Editing a nanobody against a streptococcal ASCH protein

The target is an ASCH protein from the Streptococcus anginosus group, possibly a single domain of it.

Target sequence: MNLIELSGKYPRAEVWAHPDEFPNLYDLTLRGVKQATSSWFEEYEKDKESLPKVGEVSIMLDRMENPSRALVMVTKEVLVRPFHQVTAEEAFLEGEGNRSLRDWQTIFGDYWRKTLPEEGLEF

Starting nanobody sequence: QVQLQESGGGLVQPGGSLRLSCAASGSDVIFSRMGWYRQAPGKQRELVAAIFPFGLTVYADSVKGRFTISRDNAKNTVYLQMNSLKPEDTAVYYCTALDGDPKTDYWGQGTQVTVSS

Modelled complex:
């Protein structure tokens, strides 16, 4: 992995990874199955972080602990919408589970019902 | 307003050691990256080492095994421990920090490191 070279080439790129308990998400992205990722909007406000902007470059690692691979990511679209307004097309691009909207709602609904209260947020 | 202040540079014999420090003031934010660049006379500035929020560190091949970057979050300070110094390490060393909101790249004034007999 050439993270020192990537960081030199993209000095303002954020370096990040999906949580290590989801190790398959990097490979789904690499294979082109996963083309979008979703986050809870209020976490940006809580952490005082700005949303990604179209055209921004980031560096996605395969894992946080002892990473071995990286992808250069370019943000092409940013959408903010209520959970129940996510479309079947958006769920398909997320590339998780069976790629259906129903499966997306189950996966992310279960995840956020569990994790948001841990941060003092409500689903 | 973030300000970065380097210290610890100086003149050292080959094989010696120095420890650079970089204290960030003017904000409580956690930077998305802190690191060190160096620039020798007549050469391009190069990234030497960086440390990321989750503890990952990276090093240029020329310093790997000799330099160690670390962070003290309580003091909002990053360090570069430089061991087994060589004349080729002679340069001005710049501390850098990348803030994530807004994305702003902060630089210190630089500290001179000279490795000479």
């Amino acid at each position: 992995m050439n993270l020192i070279e990537l960081s030199g080439k993209y000095p303002r790129a954020e370096v990040w990874a999906h949580p290590d308990e989801f190790p398959n998400l990097y490979d789904l992205t690499l294979r082109g199955v996963k083309q979008a990722t979703s986050s809870w909007f209020e976490e940006y406000e809580k952490d005082k972080e700005s949303l990604p902007k179209v055209g921004e470059v980031s560096i996605m690692l395969d894992r946080m602990e002892n990473p071995s691979r990286a992808l250069v990511m370019v943000t092409k679209e940013v959408l903010v919408r209520p959970f129940h307004q996510v479309t079947a097309e958006e769920a398909f691009l997320e590339g998780e589970g069976n790629r259906s909207l129903r499966d997306w709602q189950t996966i992310f609904g279960d995840y956020w019902r569990k994790t948001l209260p841990e941060e003092g947020l409500e689903f | 307003q973030v300000q970065l202040q380097e210290s610890g540079g100086g003149l050292v014999q080959p094989g010696g050691s120095l420890r650079l420090s970089c204290a960030a003031s003017g904000s409580d934010v956690i930077f998305s990256r802190m690191g060190w660049y160096r620039q020798a006379p007549g050469k391009q500035r190069e990234l030497v080492a960086a440390i990321f929020p989750f503890g990952l560190t990276v090093y240029a091949d020329s310093v790997k095994g000799r330099f160690t970057i670390s962070r003290d979050n309580a003091k909002n300070t990053v360090y570069l421990q430089m061991n087994s110094l060589k004349p080729e390490d002679t340069a001005v060393y710049y501390c850098t920090a990348l803030d994530g909101d807004p994305k702003t790249d902060y630089w210190g004034q630089g500290t001179q490191v000279t490795v000479s007999s």

The site combines hydrophobic target residues (L3, I4, V15, L61, M64, P67) with polar and charged ones, including S7, R12, E14, K48, E49, S50 and E56. Numbering runs sequentially along each chain, without an antibody scheme. All structures and binding outcomes here are computed, and none is measured. Every edit is to the binder, and each design is built on and compared with the current lead.

Does F52Y, in CDR2, do anything to binding at all?

Result: Yes, it strengthens predicted binding and becomes the current lead. The starting nanobody has no reliable placement, whereas Y52 rests against target V15 and hydrogen-bonds to S7. The added hydroxyl plausibly helps anchor the loop.

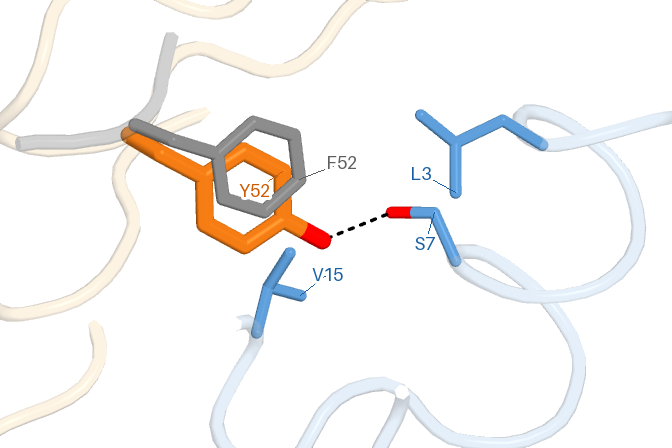
F52Y beside target L3, S7 and V15, with the old side chain gray, the new one orange and target residues blue. The close-ups each come from a single predicted structure, whose polar contacts are dashed; the description keeps to bonds found in a majority of the models.

Should Y52L and F54W in CDR2, with K103T in CDR3, be avoided?

Result: Yes, predicted binding drops, and the lead stays. L52 still touches target V15 but cannot hydrogen-bond to S7, and T103 loses one hydrogen bond to target R12. These losses may outweigh the new contacts of W54 with target V15, L61 and M64.

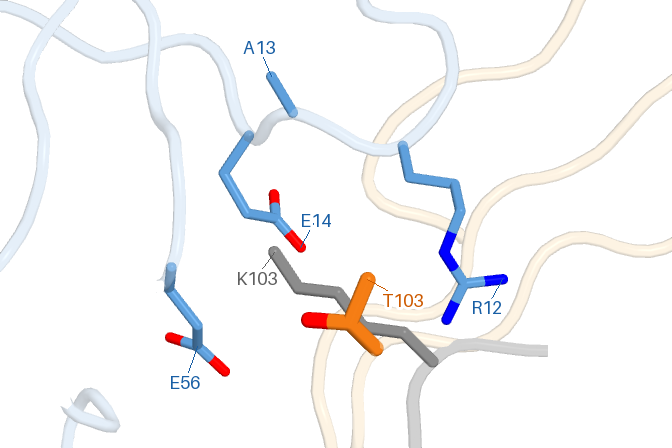
K103T with target R12, A13, E14 and E56.

Does D101E, in CDR3, help or hurt?

Result: It helps in the prediction and is kept. D101 only grazes target K48, E49 and S50, while E101 forms a salt bridge with target K53. The extra methylene probably gives the charge the reach it needs.

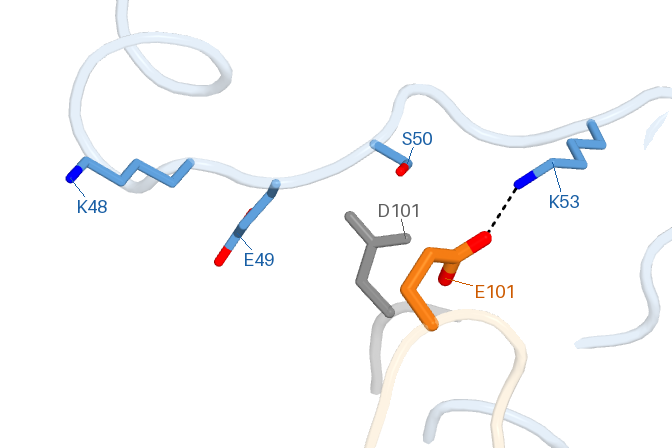
D101E with target K48, E49, S50 and K53.

Is binding diminished in the design with CDR2 edits P53R and V58A?

Result: No; modelled binding is enhanced, and both edits carry forward. R53 makes a salt bridge with target E49, where proline had no consistent partner. The smaller A58 preserves valine's contacts with target L3 and I4, and binder S32 gains a hydrogen bond to target E14. The charge pair is a plausible contributor, but neither edit is tested alone.

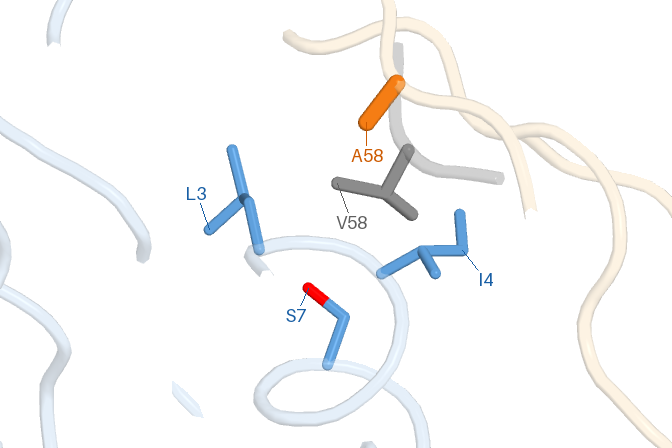
V58A with target L3, I4 and S7.

Does Y52W have any effect on binding?

Result: Yes, it weakens predicted binding, so Y52 stays. Tryptophan lies against target L3, S7 and V15 but gives up the hydrogen bond to S7. Binder G100 also loses its backbone pairing with target S50, suggesting that the larger ring shifts the fit.

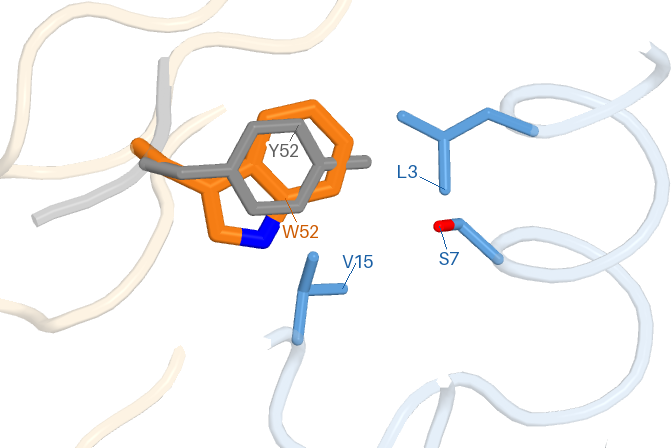
Y52W with target L3, S7 and V15.

Should the combination R53Y, F54Y and E101V be avoided?

Result: Yes, computed binding falls, and the edits are dropped. Y53 forfeits the salt bridge to target E49. F54 touches target V15, L61 and M64, but Y54 keeps only M64. In the current lead, E101 lies along target K48, E49 and S50 and hydrogen-bonds to the S50 backbone, a bond V101 lacks. Any of these losses could matter.

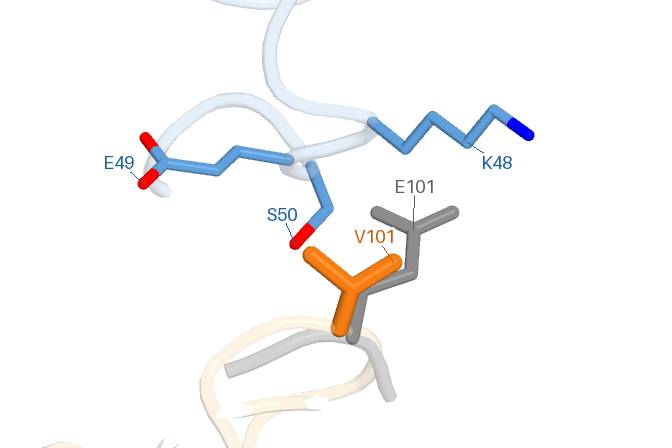
E101V with target K48, E49 and S50.

Do L56Y in CDR2 and E101R in CDR3 help or hurt?

Result: They hurt predicted binding badly, and the lead stands. L56 normally nestles against target L3 and P67, and E101 sits beside target K48. A bulky ring or a reversed charge could disturb these fits, but the new placement is too uncertain to tell.

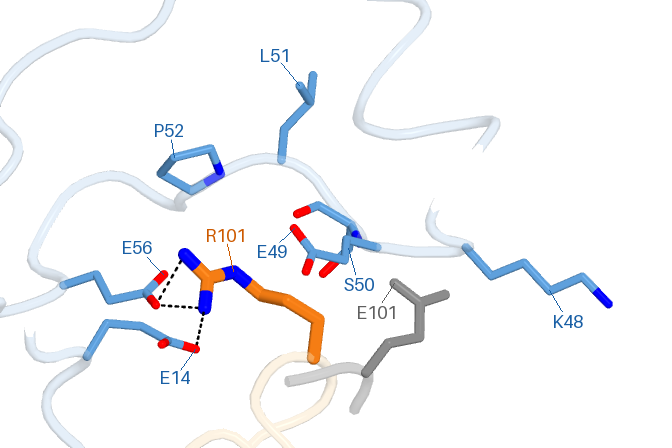
E101R with target E14, K48, E49, S50 and E56.

Is binding diminished with L56V and K103Q?

Result: Yes, greatly, according to the prediction, and neither is kept. No dependable binding arrangement emerges. Valine may be too short to reach target L3 and P67, while glutamine removes a positive charge that lay against target E56.

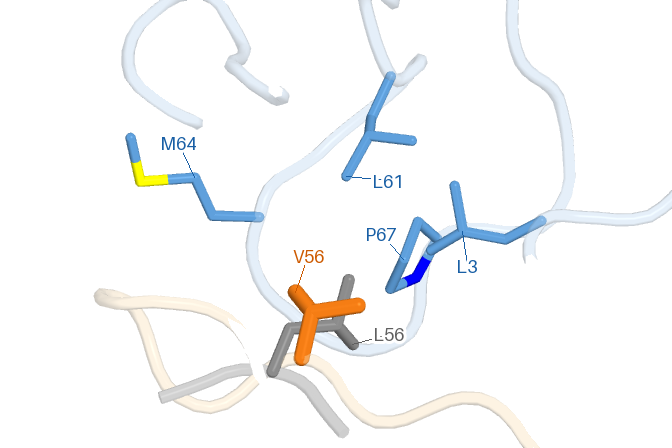
L56V with target L3, L61, M64 and P67.

Does S32G in CDR1, with L56N and Y59D in CDR2, change binding at all?

Result: Yes, it sharply weakens modelled binding, leaving the lead unchanged. G32 loses the hydrogen bond to target E14, and polar N56 only skims the hydrophobic patch that leucine occupied. Position 59 brushes target I4 either way, so the other two edits seem likelier causes.

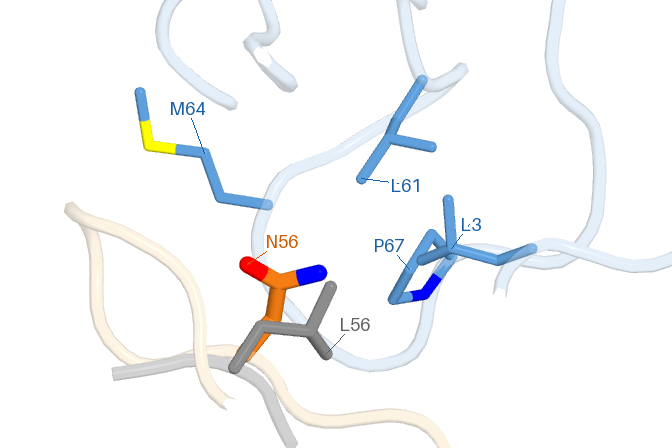
L56N with target L3, L61, M64 and P67.

Should V29W in CDR1, paired with Y52L, be avoided?

Result: Yes, expected binding drops steeply, and the pair is discarded. V29 scarcely meets target K48, whereas Y52 engages target L3, S7 and V15. The design cannot be placed reliably. Losing the tyrosine hydroxyl is again a suspect, though tryptophan's bulk may contribute.

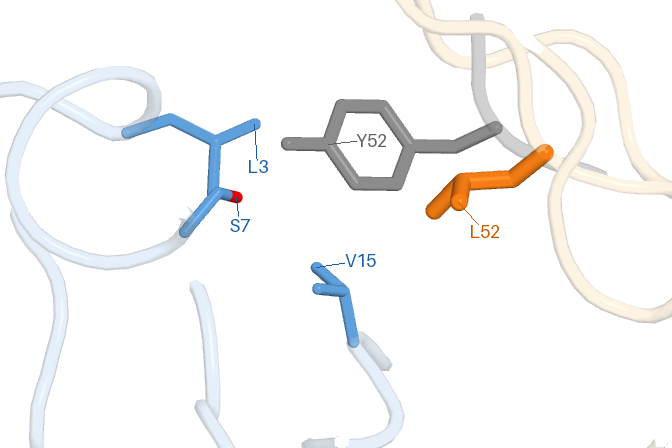
Y52L with target L3, S7 and V15.

Does Y59Q help or hurt?

Result: Neither; predicted binding is about the same, and Y59 stays. Both side chains make only glancing contact with target I4, which probably leaves little to gain or lose.

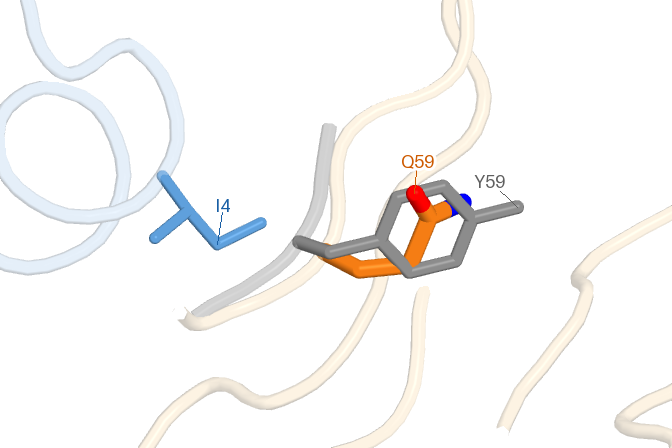
Y59Q with target I4.

Is binding diminished in the design with L56F and K103E?

Result: Yes, computed binding is much diminished, and the lead holds. Phenylalanine may fit poorly in leucine's place against target L3 and P67, and E103 may repel target E56. With no trustworthy placement, both ideas remain conjecture.

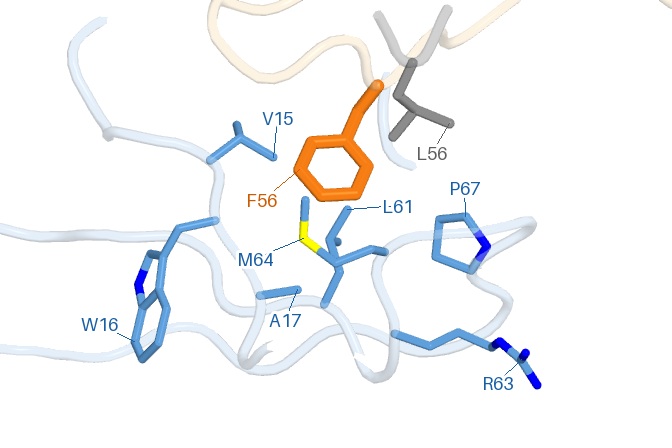
L56F with target V15, W16, L61, M64 and P67.

Does G55D in CDR2, with G100S and E101P in CDR3, do anything to binding?

Result: Not really; the set is predicted to be neutral and is not adopted. Position 55 has no regular partner before or after. P101 stays against target K48, E49 and S50, but binder positions 100 and 101 lose their hydrogen bonds to S50. New salt bridges, from binder R53 to target E14 and binder K103 to target E56, may compensate.

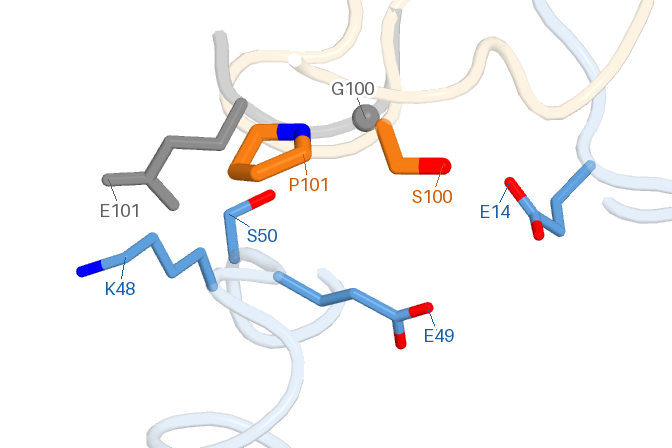
E101P and G100S with target E14, K48, E49 and S50.

Should F54G in CDR2 and D99S in CDR3 be avoided?

Result: No, together they boost predicted binding and join the current lead. Glycine gives up the ring's contacts with target V15, L61 and M64, although binder L56 now reaches M64. D99 had no lasting contact, and S99 just brushes target E14. The contacts do not readily explain the gain; a freer loop or less negative charge near E14 might.

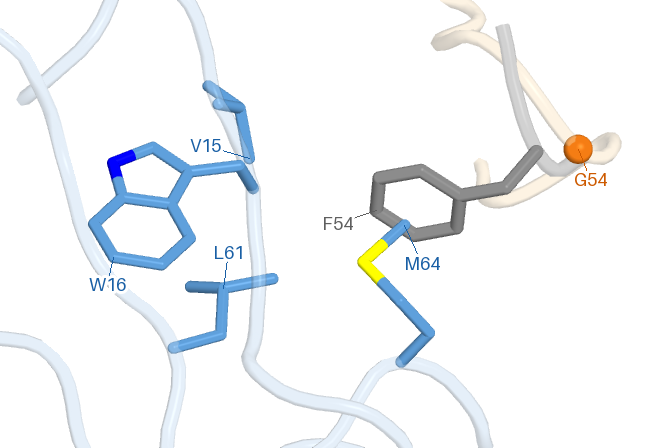
F54G with target V15, W16, L61 and M64.

Do the CDR2 edits R53N, L56F and A58Y help or hurt?

Result: They hurt modelled binding severely and are left behind. The design has no credible placement. Neutral asparagine cannot keep the salt bridge to target E49, and the two rings may crowd the surface around target L3, I4, M64 and P67, where leucine and alanine fitted.

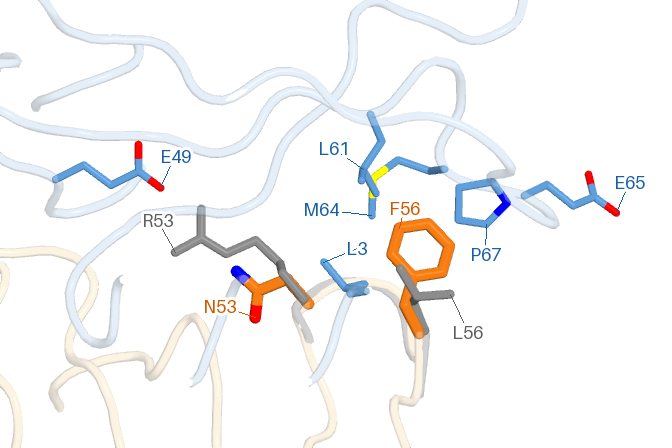
L56F and R53N laid onto the current lead's pose, with target L3, E49, L61, M64 and P67.

Is binding diminished with the CDR3 edits G100S, P102T and T104E?

Result: No; predicted binding is enhanced, and all three are kept. S100 retains glycine's backbone hydrogen bonds to target S50 while adding a hydrogen bond to E14 and contact with E49. Position 102 loses a faint contact with target S50, and position 104 gains one with R12. Serine looks the likeliest contributor, but it is not isolated and also appeared in a neutral design, so its neighbours may matter.

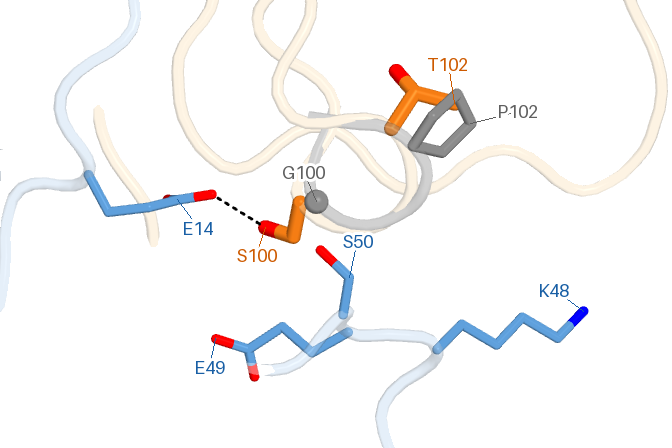
G100S and P102T with target E14, K48, E49 and S50.

This last design is the best overall, with a confidently modelled interface and far better predicted binding than the start. It carries F52Y, P53R, F54G, V58A, D99S, G100S, D101E, P102T and T104E.

Final sequence: QVQLQESGGGLVQPGGSLRLSCAASGSDVIFSRMGWYRQAPGKQRELVAAIYRGGLTAYADSVKGRFTISRDNAKNTVYLQMNSLKPEDTAVYYCTALSSETKEDYWGQGTQVTVSS

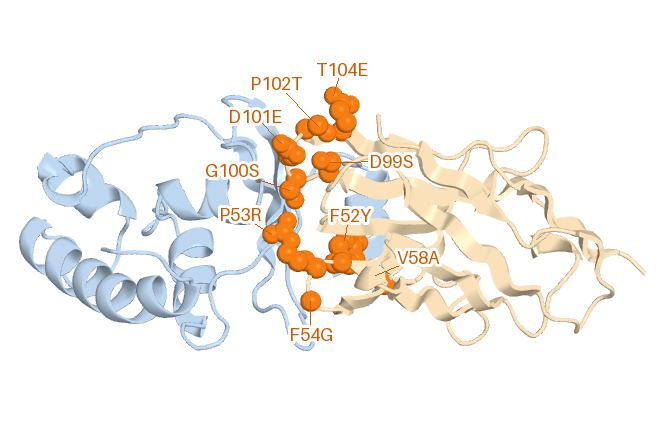
The final complex, with the target pale blue, the binder pale orange and side chains that differ from the start as orange spheres.

On the target's hydrophobic side, the predictions favor tyrosine at binder position 52, covering target L3 and V15 while hydrogen-bonding to S7. They also favor leucine at 56 against target L3 and P67, and accept a small alanine at 58 against L3 and I4. The unedited framework residue L47 covers target I4, S7 and G8.

On the polar side, they favor positive binder residues at 53 and 103, facing target E49 and the E14 and E56 pair respectively. Binder serines at 32 and 100 hydrogen-bond to target E14, glutamate is preferred to aspartate at 101, and the CDR3 backbone pairs with target S50. Position 54 does not need a ring.

The predictions argue against leucine or tryptophan at 52, replacing L56, or removing the positive charge at 53 or 103. Of these cautions, only tryptophan at 52 rests on an edit tested alone.